Engineer: A methionine sits on a target helix just before the chain turns through a loop into a strand. That site belongs to a bacterial BolA family transcriptional regulator, and the design against it is an 80-residue helical minibinder.

The target sequence is MKNNLQGDMRSRITEKLARGLQPILLEVVNESALHKGHAGDDGSGETHFHVKVVSSVFEGVGRIERQRMVSALISEEMASGIHALSISAIPASEYGRM

The starting binder is QSLFEDLLDFVEEILAIGGKAVIQILKTFVVEVFPDIKDLKEFLKKLKERFKKVPPKDKKLRENFEKLIKALEEEIRRQQ

A model of the two together, with the target as the first chain:
Amino acid sequence: MKNNLQGDMRSRITEKLARGLQPILLEVVNESALHKGHAGDDGSGETHFHVKVVSSVFEGVGRIERQRMVSALISEEMASGIHALSISAIPASEYGRM
Amino acid sequence: QSLFEDLLDFVEEILAIGGKAVIQILKTFVVEVFPDIKDLKEFLKKLKERFKKVPPKDKKLRENFEKLIKALEEEIRRQQ
């Protein structure tokens, strides 16, 4: 809760994906902390994100199209200052079946 | 139509967005789609052909194509 840039980017991604995909699970995780202390002193520290989104809208949708759907919703954030982003887009039927 | 063509369309779409993360996003995803190095090599060949068709005045897109091609070449070398 301390970093505005961290909360701003994560919040934007979260809102856009929640609205666009109606997910049953949405995790937007800042992974920059694994590299903290090496990034210098710009204070951003908000350069590495992981997105996990589980939604019924992905049922019957191939993996490339699922990736396209997520990317289209957050294209502005992808064009910004993010250095790394991983996306896991999972149909609801495949979630929890381990 | 084909998995290769669908992925090429997606790759070009994302490269056109720009930003620092798109090369890493695309490299990671392409490698996930093609775990077999033979398919990855075939995809790289098709990516280079698509790059030849990008208009010279689209400098940012051409730069991003070059970066992705280089990243995939490095990945293929690592797997060999």

How do they meet?

Analyst: The binder's first helix lies along the target's helical surface, from Ile64 to that methionine, Met78, and Ala79. Its second helix meets the loop at Ile82 and His83, the strand at Ala84 and Leu85, and the region around Arg63. All structures and outcomes here are computed, with each verdict resting on a modelled interface and none on an experiment.

Engineer: Take F10S with Q24I. The binder's Phe10 rests against the target's Ile64, Gln67 and Arg68, while its Gln24 touches Ala84 and hydrogen-bonds to the Leu85 backbone. What happens?

Analyst: The variant is predicted to bind far worse than the start, and no reliable binding arrangement emerges. Serine gives up a broad nonpolar surface, and isoleucine's side chain cannot hydrogen-bond. Either loss could be responsible.

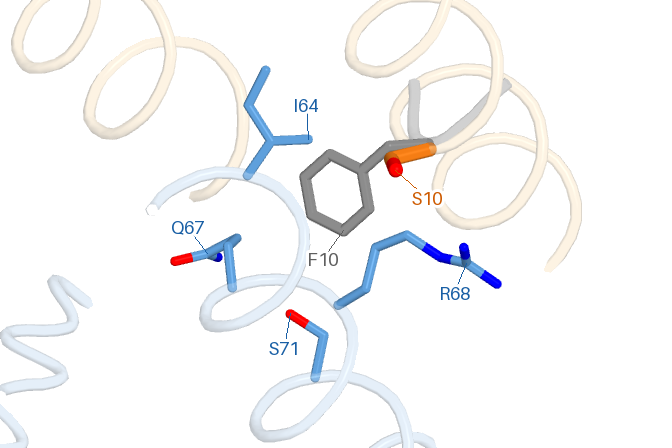
F10S beside the target's Ile64, Gln67 and Arg68, with the old side chain gray, the new one orange and target residues blue. Here and below, any dashes link polar atoms that lie close in one sampled model; the discussion ignores those that don't recur across predictions.

Engineer: What about A21F with V22W? The binder's Ala21 nestles against the target's Ile82, His83 and Ala84, with a backbone hydrogen bond to Ile82. Its Val22 only grazes Met78.

Analyst: This pair underperforms in silico by a wide margin. Trp22 reaches Met78, but Phe21 retains only His83 and loses the backbone bond. The binder's Lys20 also leaves His83, and Gln24 leaves Ala84. The added bulk probably pushes the helix off the loop.

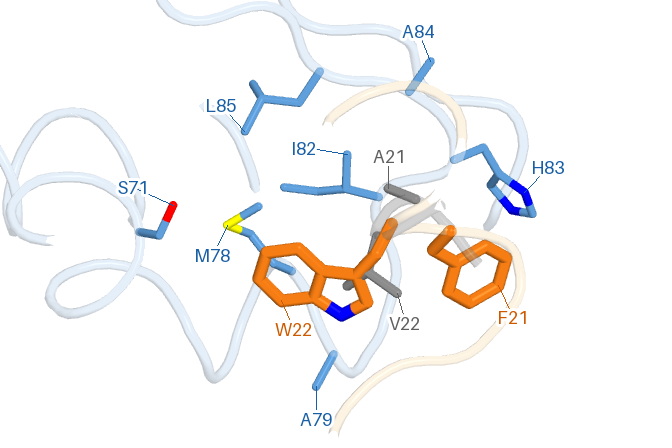
A21F and V22W near the target's Met78, Ile82, His83 and Ala84.

Engineer: And A21D alone, replacing that same alanine against the target's loop?

Analyst: It is predicted to destabilize the complex severely. Asp21 touches His83 and Ala84 and hydrogen-bonds to their backbone, yet the Ile82 bond is gone, as is Lys20's contact with His83. The new bonds apparently cannot repay the cost of fitting a charge into so close a space.

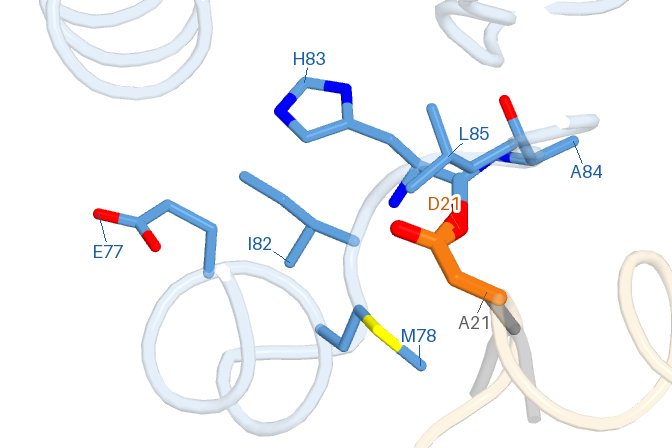
A21D with the target's Ile82, His83 and Ala84.

Engineer: Suppose F10I comes with G18V. The binder's Phe10 covers the target's Ile64, Gln67 and Arg68, and Gly18, in the loop between the binder's first two helices, brushes Met78 and Ala79.

Analyst: Predicted binding is far worse, with no dependable placement on the target. Isoleucine lacks the flat ring, and valine may strain a turn that glycine makes easily. Their effects cannot be separated here.

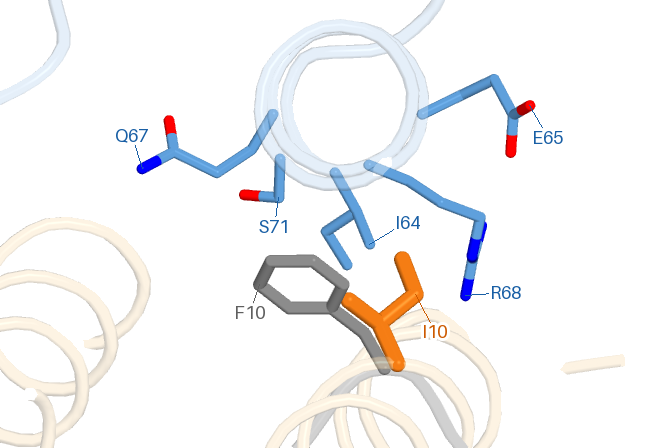
F10I, laid onto the earlier design's pose, with the target's Ile64, Gln67 and Arg68.

Engineer: How does E13K fare? The binder's Glu13 lies against the target's Arg68 and forms a salt bridge with it.

Analyst: It underperforms the start in silico. Lys13 makes no lasting target contact, although Phe10 picks up Ser71. The likely cause is that an attraction to the arginine has become a repulsion.

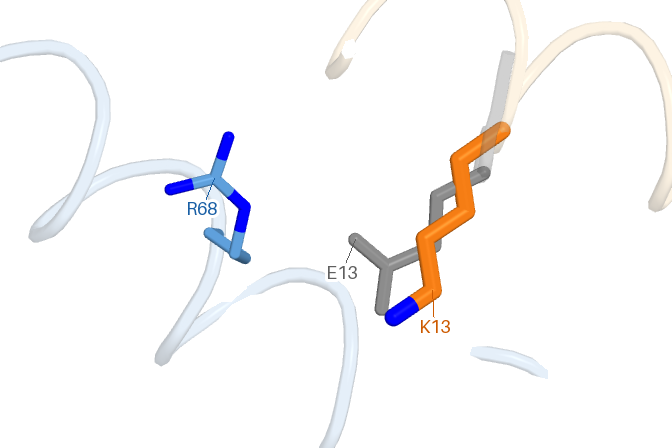
E13K beside the target's Arg68.

Engineer: Consider I17F with A21K. The binder's Ile17 sits on the target's Ser75 and Ala79, and Ala21 holds the loop at Ile82.

Analyst: Together they are predicted to destabilize the complex greatly, leaving no trustworthy bound structure. Lysine fits the pattern of larger residues faring poorly at position 21, though Phe17 may contribute too.

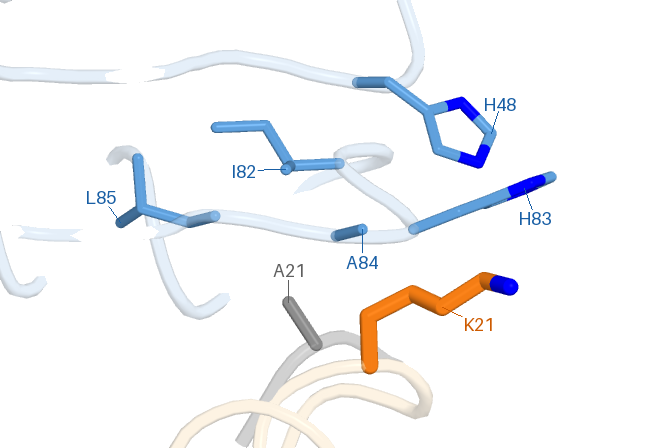
A21K, laid onto the earlier design's pose, near the target's Ile82, His83 and Ala84.

Engineer: What does I25L do? The binder's Ile25, on the second helix, contacts the target's Met78 and Leu85.

Analyst: This variant is predicted to bind better and becomes the best design so far. Leu25 keeps Leu85 and trades Met78 for Ile87, farther along the strand. Leucine has the same size as isoleucine but branches farther from the backbone, which plausibly suits the strand's nonpolar side chains. It also favors helices more.

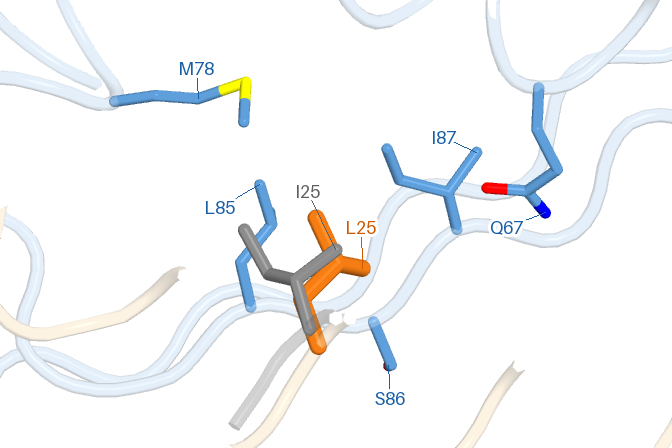
I25L among the target's Met78, Leu85 and Ile87.

Engineer: With Leu25 kept, what about F10I and Q24R? The binder's Phe10 spans the target's Ile64, Gln67 and Arg68, and Gln24 bonds to the Leu85 backbone.

Analyst: The pair underperforms the best design so far in silico. Ile10 reaches the same target residues, while Arg24 touches Ala84 without making the hydrogen bond. The binder's Ile14 shifts from Met78 to Ser71. The missing ring, the missing bond or both could explain the decline.

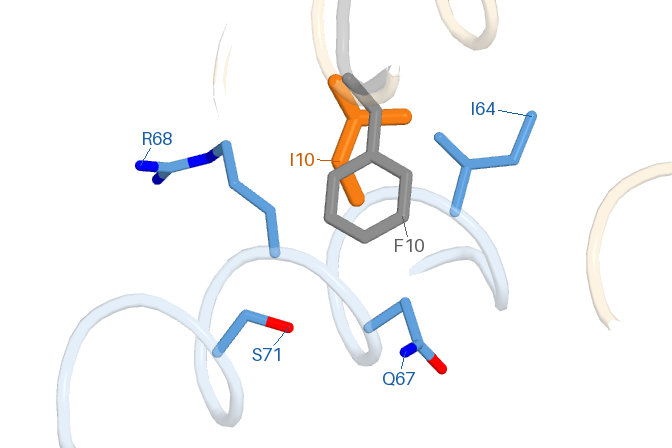
F10I against the target's Ile64, Gln67, Arg68 and Ser71.

Engineer: And V22S with Q24H? The binder's Val22 skims the target's Met78, and Gln24 has that bond to Leu85.

Analyst: These substitutions are predicted to stabilize the complex, so both join Leu25 in the best design so far. Ser22 still only skims Met78. His24 preserves the Leu85 bond and leans on Ala84, which Ala21 releases, and Leu25 gains its own backbone hydrogen bond with Leu85. The helix seems to sit better along the strand, but neither substitution can be credited alone.

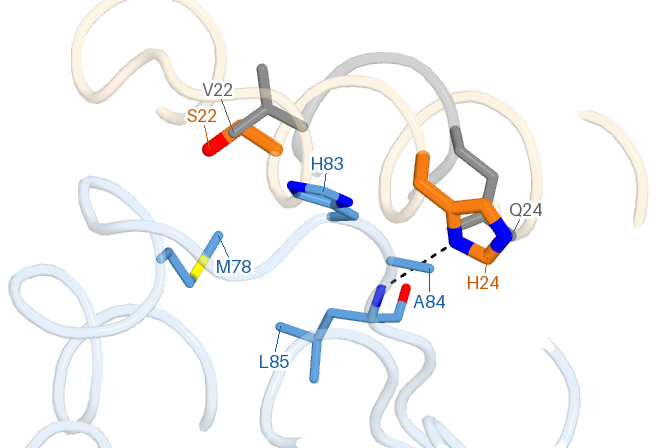
Q24H and V22S near the target's Met78, Ala84 and Leu85.

Engineer: On that design, how about F29E? The binder's Phe29 lies across the target's Arg63, Ile64 and Gln67.

Analyst: The prediction is for worse binding. Glu29 forms a salt bridge with Arg63 and still touches Gln67, but loses Ile64. An exposed charge pair is probably worth less here than a ring covering nonpolar surface.

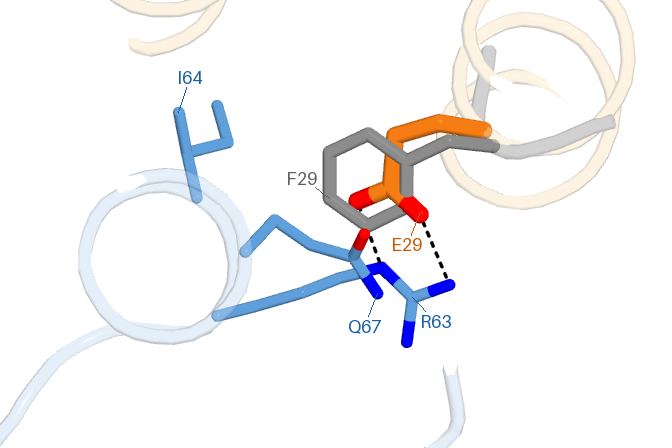
F29E with the target's Arg63, Ile64 and Gln67.

Engineer: Take L3Y with L72F. The binder's Leu3 touches the target's Ile64, while Leu72, on the binder's fourth helix, has no consistent target contact.

Analyst: Predicted binding is about the same, and neither is carried forward. Tyr3 still meets Ile64, and Phe72 stays off the target. Ile17 gains Met78 while Leu25 loses its packing against Leu85. The larger side chains seem tolerated without adding anything.

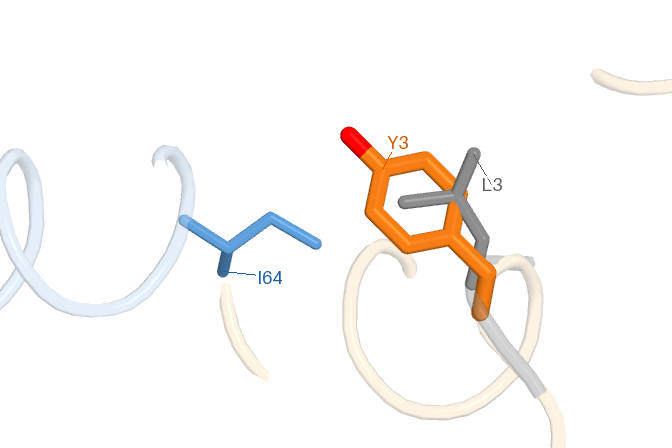
L3Y beside the target's Ile64.

Engineer: What if F10H alone replaces the binder's ring over the target's Ile64, Gln67 and Arg68?

Analyst: It is predicted to destabilize the complex. His10 keeps those neighbors and adds a hydrogen bond to Gln67, but the backbone bond between Leu25 and Leu85 disappears. A smaller, more polar ring probably covers this patch less well.

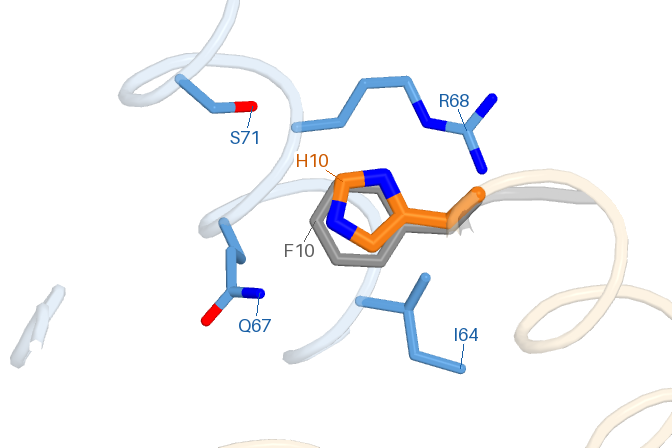
F10H against the target's Ile64, Gln67 and Arg68.

Engineer: And S22V with L25D? The binder's Ser22 lightly touches the target's Met78. Leu25 lies along Leu85, Ser86 and Ile87, with its backbone bonded to Leu85.

Analyst: In silico, this variant underperforms heavily. Asp25 touches Leu85 and bonds to its backbone, but loses Ser86 and Ile87. Val22 makes a backbone bond with His83, while Lys20 leaves His83 and His24 loses its Leu85 bond. A charge among nonpolar side chains is the likelier culprit, though it is not isolated.

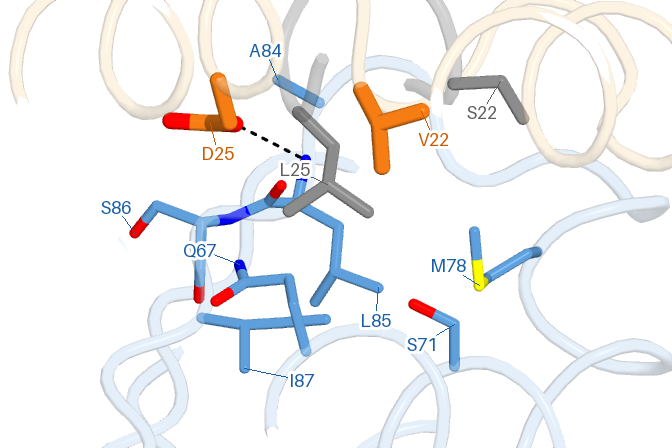
L25D and S22V near the target's Met78, Leu85, Ser86 and Ile87.

Engineer: How does F10Q do in place of the binder's phenylalanine on the target's Ile64, Gln67 and Arg68?

Analyst: It is predicted to bind worse. Gln10 touches Ile64 and Arg68 and hydrogen-bonds to the Ile64 backbone, but lets go of Gln67, which Leu25 now contacts. Ile14 loses Met78, and Leu25 loses its backbone bond. As with histidine, a new hydrogen bond does not seem to replace a broad hydrophobic face.

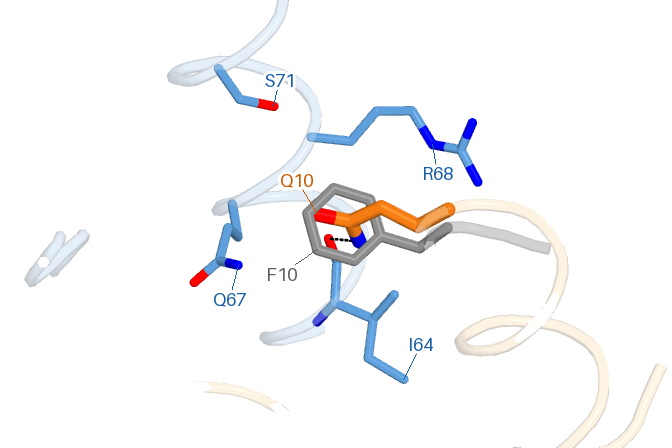
F10Q with the target's Ile64, Gln67 and Arg68.

Engineer: What about D9E? The binder's Asp9, on the first helix, only just reaches the target's Arg68.

Analyst: The variant performs about equally in silico and is not kept. Glu9 makes the same glancing contact, so extra length with the same charge seems to matter little at this edge.

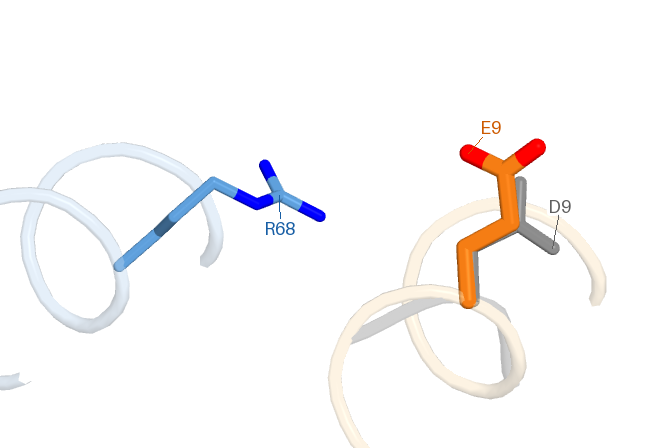
D9E near the target's Arg68.

Engineer: Suppose L7S is paired with L25F. The binder's Leu7 rests on the target's Ile64, and Leu25 runs along the strand from Leu85 to Ile87.

Analyst: A large destabilization of the complex is predicted. Ser7 hardly reaches Ile64. Phe25 touches Gln67, Met78, Leu85 and Ile87 but lacks the backbone bond, and Phe29 loses Arg63. The ring may wedge the helix away, serine may leave Ile64 poorly covered, or both.

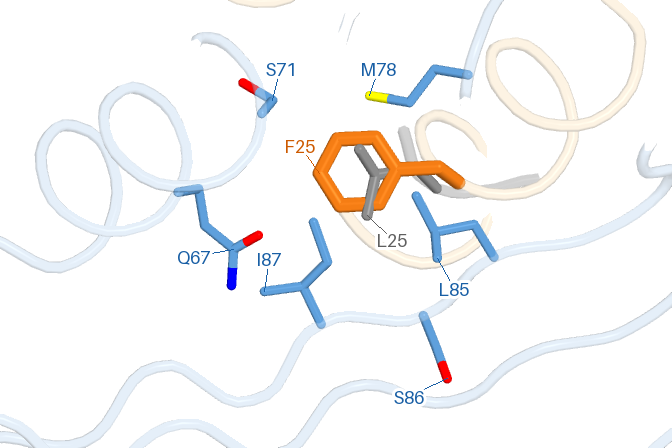
L25F among the target's Gln67, Met78, Leu85 and Ile87.

Engineer: And I17W with S22V? The binder's Ile17 contacts the target's Ser75 and Ala79, and Ser22 is at the fringe of Met78.

Analyst: This one underperforms in silico. Trp17 spreads over the target's Ser71, Ala72, Ser75 and Met78 but leaves Ala79, and Ile14 loses Met78. Val22 remains marginal. Tryptophan may crowd out its neighbor, although undoing Ser22 could also carry a cost.

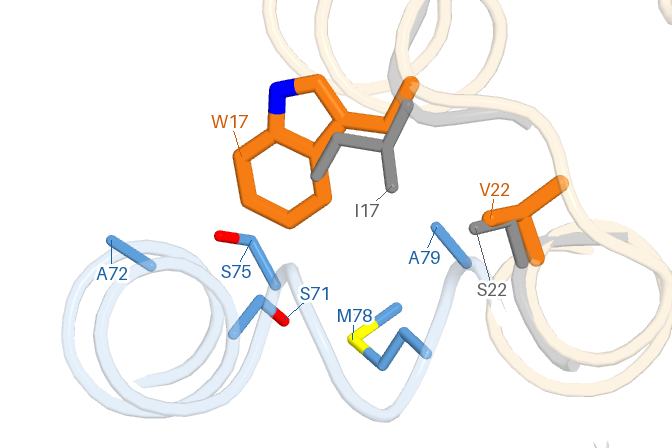
I17W and S22V along the target's Ser71, Ala72, Ser75, Met78 and Ala79.

Engineer: What does G19A do? The binder's Gly19, in the loop between its first two helices, grazes the target's Met78.

Analyst: Binding is predicted to be worse. Ala19 settles against Met78, but Ile14 loses that residue and Ile17 loses Ser75. Even a methyl group may alter the turn enough to unseat the end of the first helix.

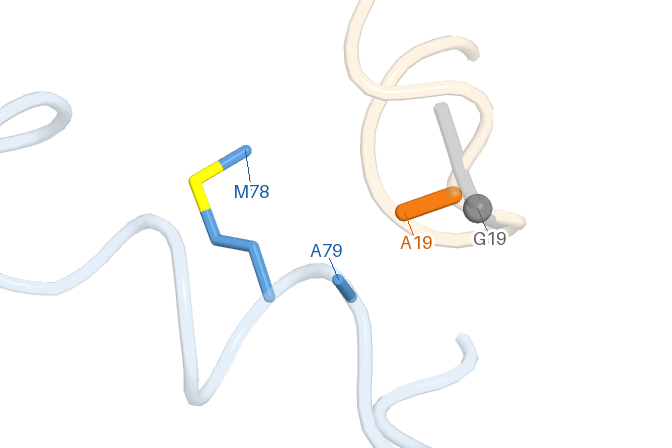
G19A beside the target's Met78 and Ala79.

Engineer: Which design comes out best overall?

Analyst: The one carrying I25L, V22S and Q24H. It is predicted to bind far better than the start, and its interface is modelled with confidence.

Its sequence is QSLFEDLLDFVEEILAIGGKASIHLLKTFVVEVFPDIKDLKEFLKKLKERFKKVPPKDKKLRENFEKLIKALEEEIRRQQ

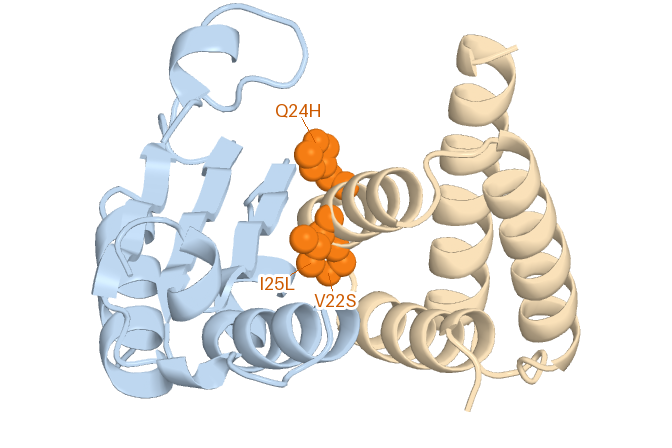
The whole final complex, with the target pale blue, the binder pale orange and the side chains that differ from the start as orange spheres.

Engineer: So what does this target want from a binder?

Analyst: Around the target's Ile64, the predictions favor hydrophobic cover, with phenylalanines at binder positions 10 and 29 supported by Leu3 and Leu7. Polar replacements for those rings fare worse even when they add a hydrogen bond or salt bridge. The target's Arg68 calls for acidic partners, supplied by Glu13 and Asp6, and a positive charge at 13 is disfavored.

Toward the target's Met78 and Ala79, the favored design keeps Ile14, Ile17 and a glycine turn, with direct evidence for Gly19. Against the loop, position 21 is best left as alanine, whose backbone can bond with Ile82. Along the strand, the predictions favor leucine at 25 to reach Leu85 and Ile87, and histidine at 24, paired with Ser22, to bond with the Leu85 backbone. They argue against charge at 21 and, less certainly because those substitutions came in pairs, against charge at 25 and large rings at 17, 21 or 25.